# Shaping a minibinder against a cupin domain-containing protein

Our target was a bacterial cupin domain-containing protein.

Target sequence: MNRTDDRSRAGTDDRTDAGTATAGGAASNDRIDVPAAAAALPLAWNSRVLGRVGPTAVKVLRMDGLPVAEERHGHTEVLLVLDGRLELVVDGADVPLGPGGMYVVPAGVPHAVAAGSRGTLVIVEAAD

Starting minibinder sequence: MSHEEKLQFELNRFKAMAKKYVPEELQEIAIKAFEELKEIVKNFPEELALIILEMHIKLAAYIATGDEEYLKQFEALYEAYEEYIEENQ

Modelled complex:
């Protein structure tokens, strides 16, 4: 499931722009505390790219308890819950995920987020 | 996402929250008011527009549910709003 203004197709840059870290940007050399990175994001459901493996981006966002409307993508999306809970709805069926839970949403499959989803969500998907 | 698509994402988030929590008879009025707010802020700098829209989503969620967590989330966004204003004066 992918929701946020970090859509690979939408053509807008990641909100967490490594290029704007002008103070000598050692973040690429540092250990990443993924829940802390998510908690620091000013907007929920707005992902930050943590790193890339070829064409694939590893992203994080924080969930805020509010639902996210149904969407679908032209690519596969991996959803991994680090903490909290994701009330995922896939093609109308409930697929709740707790910490360590992972779901692979196939391309074209509609998915939404029900109310009550909180915590840290890692997303792995093609970076357009 | 384009600027317009990001604002539409916020409207869709508000609609989903309203459908879940706002009394049915008030949903249309609430959504229309949010659409008007979106039009007001559409030409603001993107960061500011998104902060304002998210603040209203959290305040509405708090009003509809009584869940203090949404009030906390609103307050955090209000601090971000104030910081934005101070840095851009």
């Amino acid at each position: 499931m992918n929701r946020t203004d970090d859509r690979s197709r939408a053509g807008t840059d990641d909100r967490t722009d490594a290029g704007t870290a002008t103070a000598g940007g050692a973040a690429s050399n540092d250990r990443i505390d993924v829940p802390a990175a998510a908690a620091a994001l000013p907007l929920a459901w707005n992902s930050r790219v943590l790193g890339r493996v070829g064409p694939t981006a590893v992203k994080v966002l924080r969930m805020d308890g509010l639902p996210v409307a149904e969407e679908r993508h032209g690519h596969t999306e991996v959803l991994l819950v680090l903490d909290g809970r994701l009330e995922l709805v896939v093609d109308g069926a409930d697929v709740p995920l707790g910490p360590g839970g992972m779901y692979v949403v196939p391309a074209g499959v509609p998915h939404a987020v029900a109310a009550g989803s909180r915590g840290t969500l890692v997303i792995v998907e093609a970076a357009d | 996402m384009s600027h317009e698509e990001k604002l539409q994402f916020e409207l869709n988030r508000f609609k989903a929250m309203a459908k879940k929590y706002v009394p049915e008879e008030l949903q249309e009025i609430a959504i229309k008011a949010f659409e008007e707010l979106k039009e007001i802020v559409k030409n603001f700098p993107e960061e500011l527009a998104l902060i304002i829209l998210e603040m209203h989503i959290k305040l509405a969620a708090y009003i509809a549910t009584g869940d203090e967590e949404y009030l906390k989330q609103f307050e955090a966004l209000y601090e971000a709003y104030e910081e934005y204003i101070e840095e851009n004066q």

Every structure and every change in binding here was predicted by computation, and none was confirmed by measurement.

## Helix 1 of the binder

Introduced into the starting design, His3Lys produced no net change in predicted binding. The binder's His3, early in helix 1, had only grazed the target's Thr12, and the lysine found no lasting partner. A hydrogen bond from binder Tyr70 to the backbone of target Gly65 also disappeared, at no apparent cost. The swap was not kept.

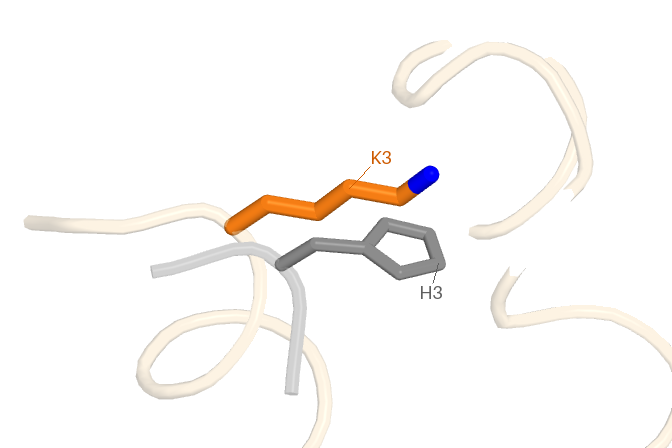
His3Lys, with the old side chain in gray and the new in orange; target residues, blue in close-ups, are here too distant to be drawn. Dashes in these pictures mark polar contacts in a single prediction; the text follows the consensus of the predictions, so the two can differ.

For the Arg13Lys variant, the interface was predicted to bind far worse. Binder Arg13, further along helix 1, had formed a salt bridge with target Asp64, and with lysine the binder could not be placed reliably. Notice that the positive charge was preserved. We can infer that the site depended on arginine's longer reach or its flat guanidinium group, which offers several hydrogen bonds at once.

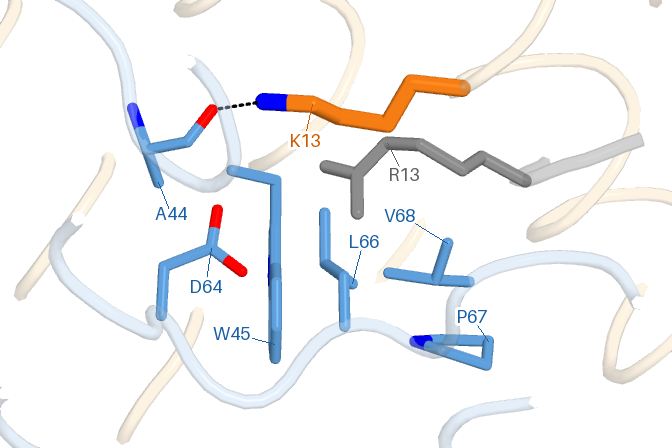
Arg13Lys beside target residues including Trp45, Asp64 and Val68.

Swapped in together, Lys6Ala and Arg13Gly severely impaired modelled binding. Binder Lys6 had rested against target Asp5 and Thr12, Arg13 had paired with Asp64, and without them no trustworthy complex emerged. Glycine offers no side chain and tends to loosen a helix. Given the previous variant, losing arginine may have been enough, though we cannot separate out the alanine's share. The starting design stayed.

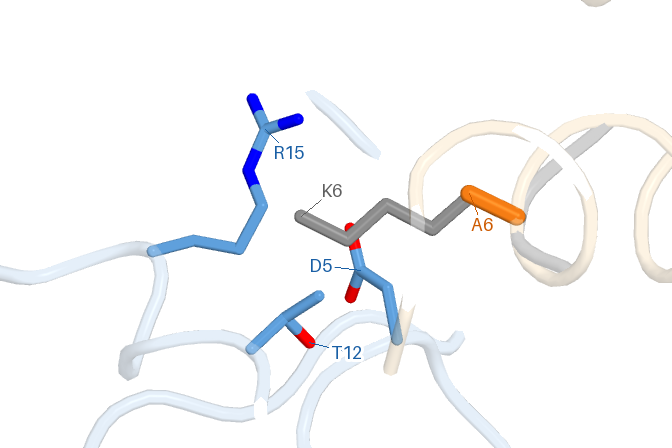
Lys6Ala, with the variant laid onto the earlier design's pose, near target Asp5, Thr12 and Arg15.

## The binder's first residue and the target's Leu43 and Trp45 loop

The interaction made by the Met1Arg and Glu54Asp variant kept about the same computed strength. The binder's first residue traded packing against target Arg7 for a salt bridge with Glu71. In helix 3, Asp54 still lay against target Leu43, near the like charge of Asp64. The pose shifted, with binder Arg13 meeting target Trp45 and binder Phe9 leaving target Arg3. Gains and losses may have cancelled, and the pair was not kept.

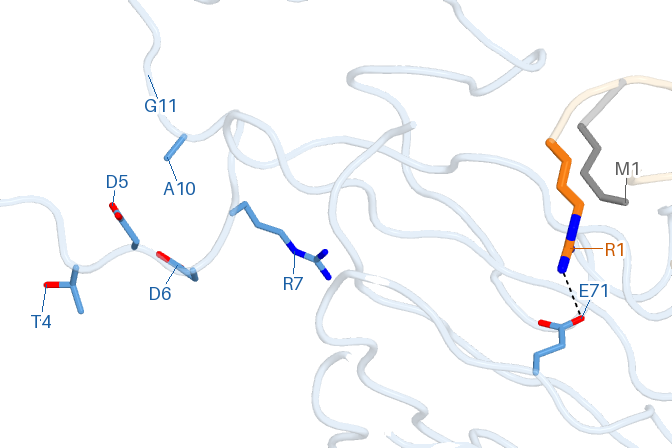
Met1Arg among target residues including Asp5, Arg7 and Glu71.

When Met1Thr and Glu54Val were engineered into the binder, the target was predicted to find it a looser partner. Thr1 made a backbone hydrogen bond to target Asp128 in place of the Arg7 contact, while Val54 kept touching Leu43 and removed the repulsion with Asp64. Binder Arg13 gained packing against target Trp45 and Val68, and binder Met17 against Pro67, although Tyr70 lost its bond to Gly65. Much of that sounds favorable, so the contacts do not readily explain why this pair fell behind.

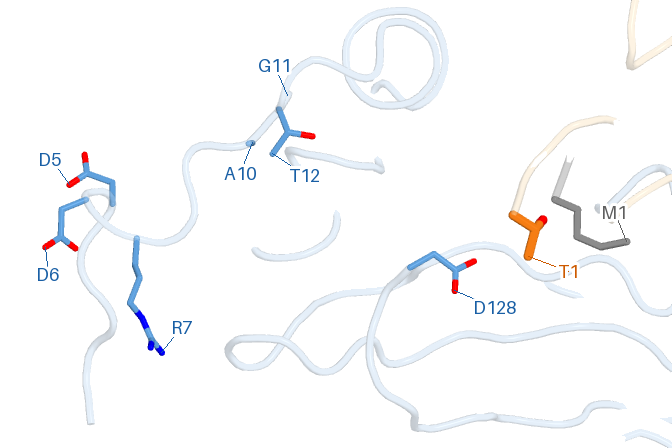
Met1Thr with target residues including Arg7, Thr12 and Asp128.

Introduced into the starting design, Phe9Ile and Leu77Val produced a large loss in predicted binding. The binder's Phe9, in helix 1, had nestled among target Arg3, Trp45 and Val68, whereas Leu77, in helix 4, had only brushed Pro42 and Leu43. The variant gave no dependable arrangement on the target. A branched isoleucine may be a poor substitute for a broad aromatic ring, but neither swap was tested alone.

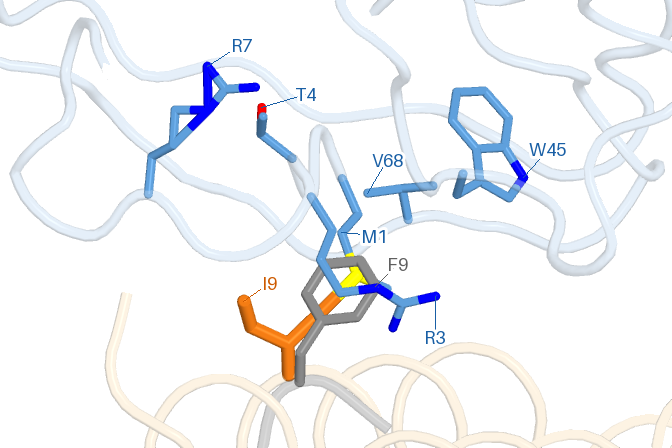
Phe9Ile beside target residues including Arg3, Trp45 and Val68.

For the Glu47Met and Glu54Asp variant, the modelled interface bound better, making this the best design so far. In helix 3, Glu47 had lacked a stable partner, but methionine settled against target Pro42 and Leu43, a nonpolar patch suited to its flexible, greasy chain. Asp54 remained against Leu43 and close to Asp64. Elsewhere, binder Arg13 gained contact with Trp45, and Tyr70 lost its bond to Gly65. The new hydrophobic packing is a plausible reason for the gain, but the credit belongs to the pair, and both swaps were carried forward.

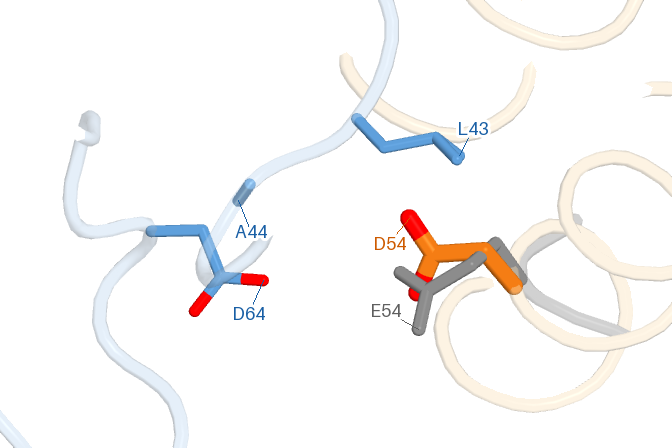
Glu54Asp next to target Leu43, Ala44 and Asp64.

## Along the target's Asp64 to Ala69 loop

Swapped into the best design so far, Lys20Val did not appreciably alter predicted binding. The binder's Lys20, in helix 1, had leaned on target Ala115, and the shorter valine only skimmed Pro67 and Ala115. That contact therefore seemed to contribute little. Lysine stayed.

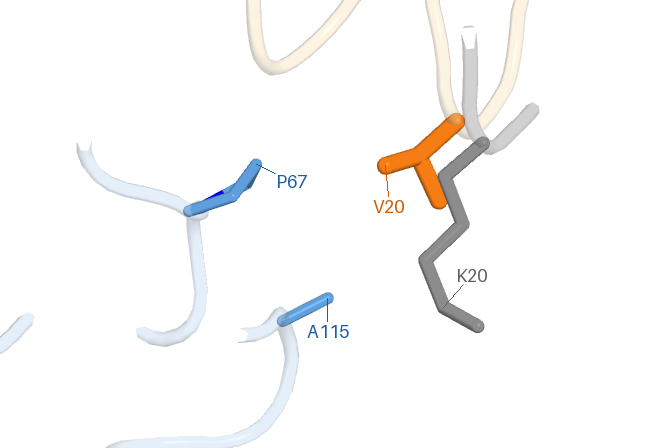
Lys20Val near target Pro67 and Ala115.

The interaction made by the Lys58Ser variant was computed to roughly keep its strength. Binder Lys58, in helix 3, had formed a salt bridge with target Asp64 and lain against Leu66, whereas serine hardly reached Leu66. Why might that cost so little? Binder Asp54 no longer sat close to Asp64, Tyr70 regained its bond to Gly65, and binder Met17 and Gln73 gained packing against Pro67 and Asp64, respectively. Those adjustments may have compensated. The swap was not carried forward.

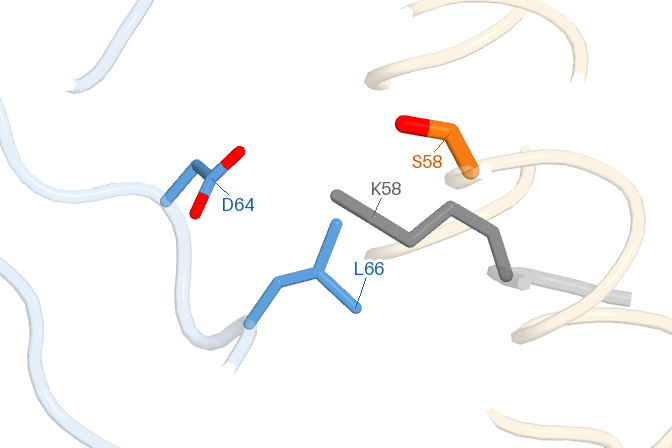
Lys58Ser beside target Asp64 and Leu66.

With Lys20Trp and Asp54Val engineered in, the target was expected to find the binder a far looser partner. Trp20 lost the contact with target Ala115 and found no replacement. Val54 stayed against Leu43 without the charge repulsion, and binder Arg13 gained contacts along target Leu66, Pro67 and Val68. However, binder Ala16 left Ala69, and Met47 left Leu43. Valine at position 54 had now appeared in two weaker variants, perhaps because it fits helices poorly, though each time it had a companion swap.

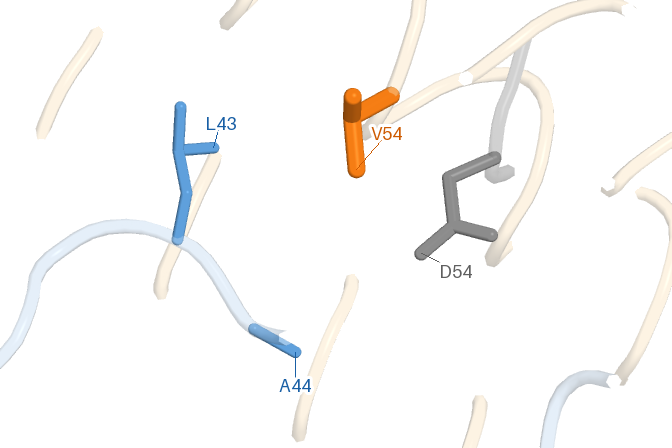
Asp54Val next to target Leu43 and Ala44.

Introduced into the best design so far, Ala16Ile and Met47Trp produced a steep loss in computed binding. In helix 1, Ile16 touched the same target residues as alanine had, Pro67 and Ala69. Trp47 kept Pro42 but lost Leu43, which binder Ile51 picked up. Such modest contact changes hardly explain the drop. Both swaps added bulk, so crowding at either site is one possibility, and neither was kept.

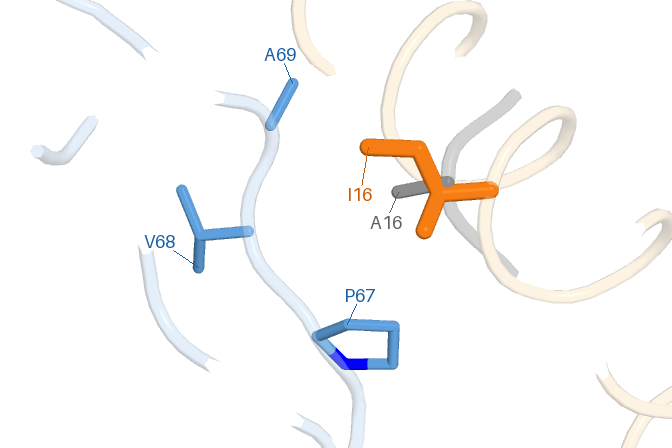
Ala16Ile beside target Pro67, Val68 and Ala69.

## Helix 4, helix 1 and the target's amino terminus

For the Glu69Asp variant, the interface was predicted to bind better. In helix 4, the binder's Glu69 had made only glancing contact with target Arg118, but aspartate formed a salt bridge with it. The charge was identical, so the shorter, less flexible side chain probably presented its carboxylate in a better position. Binder Lys6 and Lys58 also gained packing against target Arg3 and Asp64, respectively, while Ala16 lost Ala69 and Met47 lost Pro42. Asp69 joined Met47 and Asp54 in the best design so far.

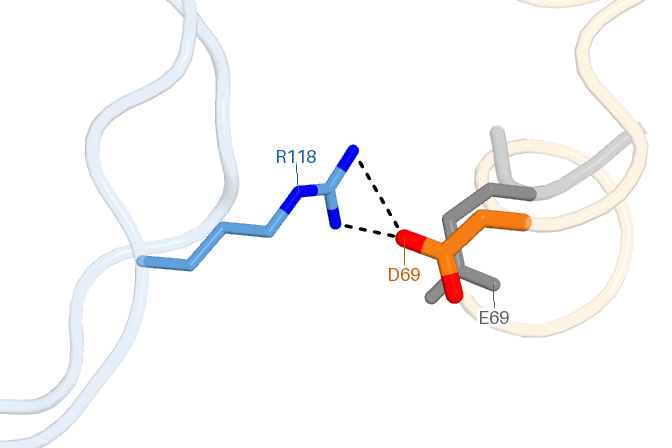
Glu69Asp with target Arg118.

Swapped into that design, Lys6Asn and Lys58Asn impaired modelled binding. Binder Asn6 scarcely reached target Arg3, and Asn58 gave up the salt bridge and packing with Asp64, retaining just a faint touch on Leu66. New packing of binder Met17 on Leu66 and Asp69 on Arg118 did not make up the difference, nor did relief of the Asp54 repulsion. Serine had been tolerated at position 58 in an earlier design, so we cannot simply blame the missing salt bridge. Both lysines stayed.

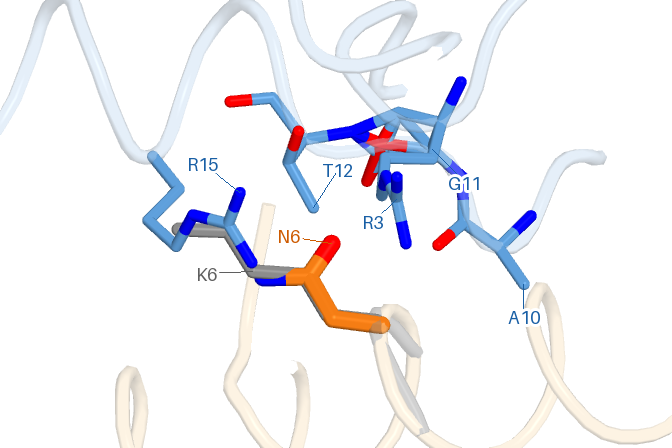
Lys6Asn, with the old binder laid onto the new pose, near target residues including Arg3, Thr12 and Arg15.

The interaction made by the Gln73Leu variant lost a great deal of predicted strength. The binder's Gln73, in helix 4, had hydrogen-bonded to the backbone of target Asp64. Leucine still pressed against that residue but had no polar group to offer. Because this swap came alone, we can reasonably infer that the hydrogen bond mattered and that nonpolar contact could not replace it.

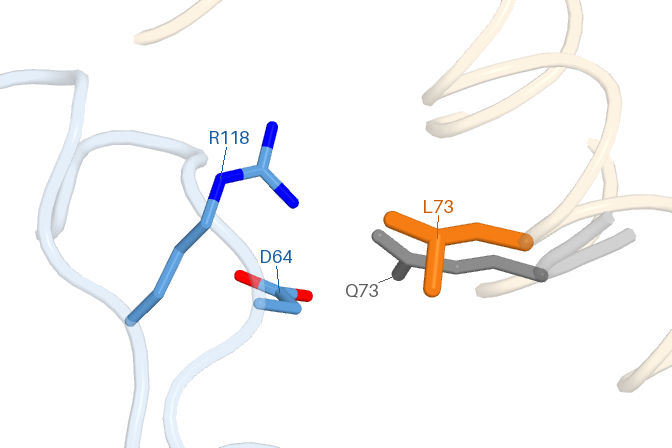
Gln73Leu near target Asp64 and Arg118.

When Lys20Val and Ile31Val were engineered in, the target was predicted to find the binder an essentially unchanged partner. Val20 gave up lysine's contact with target Ala115 and only brushed Pro67. Binder position 31, in helix 2, had no persistent contact with the target before or after. Again the Ala115 contact looked dispensable, and neither swap was kept.

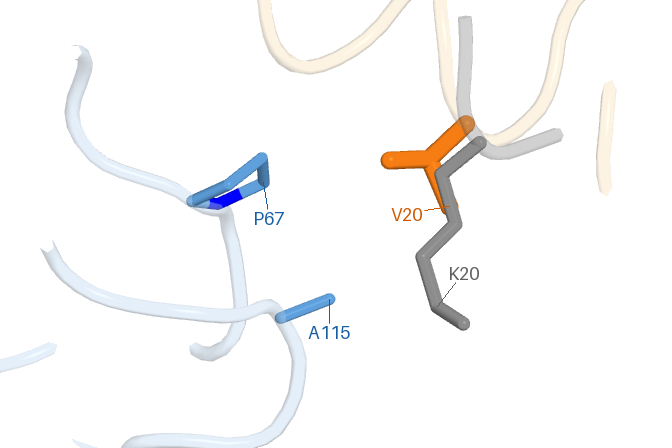
Lys20Val alongside target Pro67 and Ala115.

Introduced into the best design so far, Met1Arg and Asp69Val produced a loss in expected binding. Binder Met1 had by now been lying against target Arg3, and arginine instead hydrogen-bonded to the backbone of Asn2. Uncharged Val69 lost the salt bridge with target Arg118 and made little contact with it. That fits the earlier gain from aspartate, although Arg1 may also have contributed. The pair was set aside.

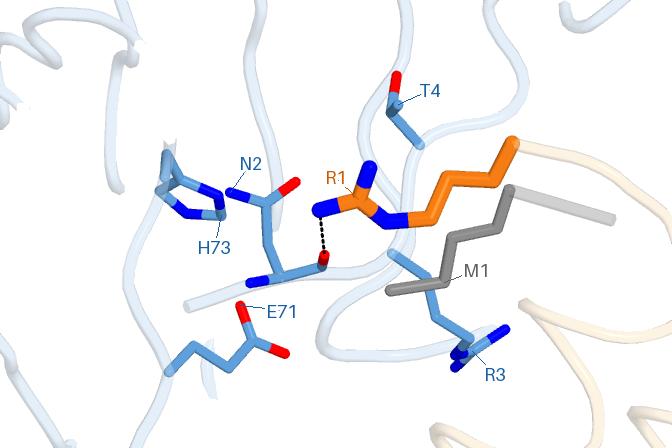
Met1Arg among target residues including Asn2, Arg3 and Glu71.

## The whole interface

The best design overall carried Glu47Met, Glu54Asp and Glu69Asp. It was predicted to bind better than the starting design, and its interface was modelled with confidence.

Final sequence: MSHEEKLQFELNRFKAMAKKYVPEELQEIAIKAFEELKEIVKNFPEMLALIILDMHIKLAAYIATGDEDYLKQFEALYEAYEEYIEENQ

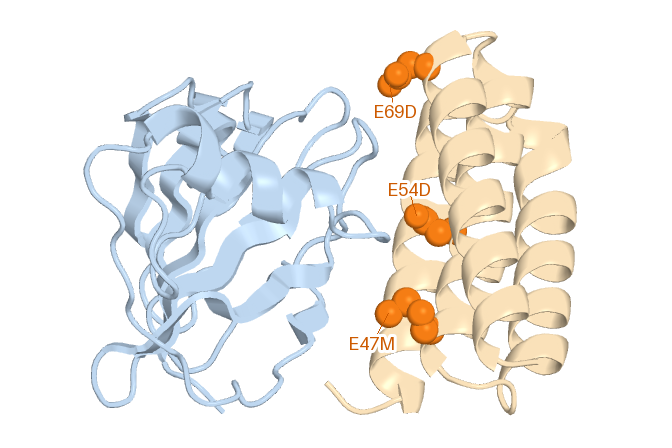
The whole final complex, with the target in pale blue, the binder in pale orange and the side chains changed from the start as orange spheres.

So what did this target want? Above all, the predictions favored precise polar partners for its Asp64: arginine at binder position 13 for the side chain, and glutamine at 73 for the backbone. They also favored a short acidic residue at 69, facing target Arg118.

On evidence from paired swaps, they favored aromatic Phe9 against target Trp45 and Val68, small Ala16 against Pro67, and flexible Met47 together with Asp54 at Leu43. The final binder also met target Arg3 with Lys6 and a Glu10 salt bridge, and set Leu50 against Leu43 and Tyr70 against Leu66, though the last three were never varied.

The predictions argued most directly against lysine at 13 and leucine at 73. More tentatively, they argued against valine at 54 or 69, added bulk at 16, 20 or 47, and shortening Lys6 and Lys58 together. Lysine at 3, valine at 20 and serine at 58 were tolerated but brought no predicted gain.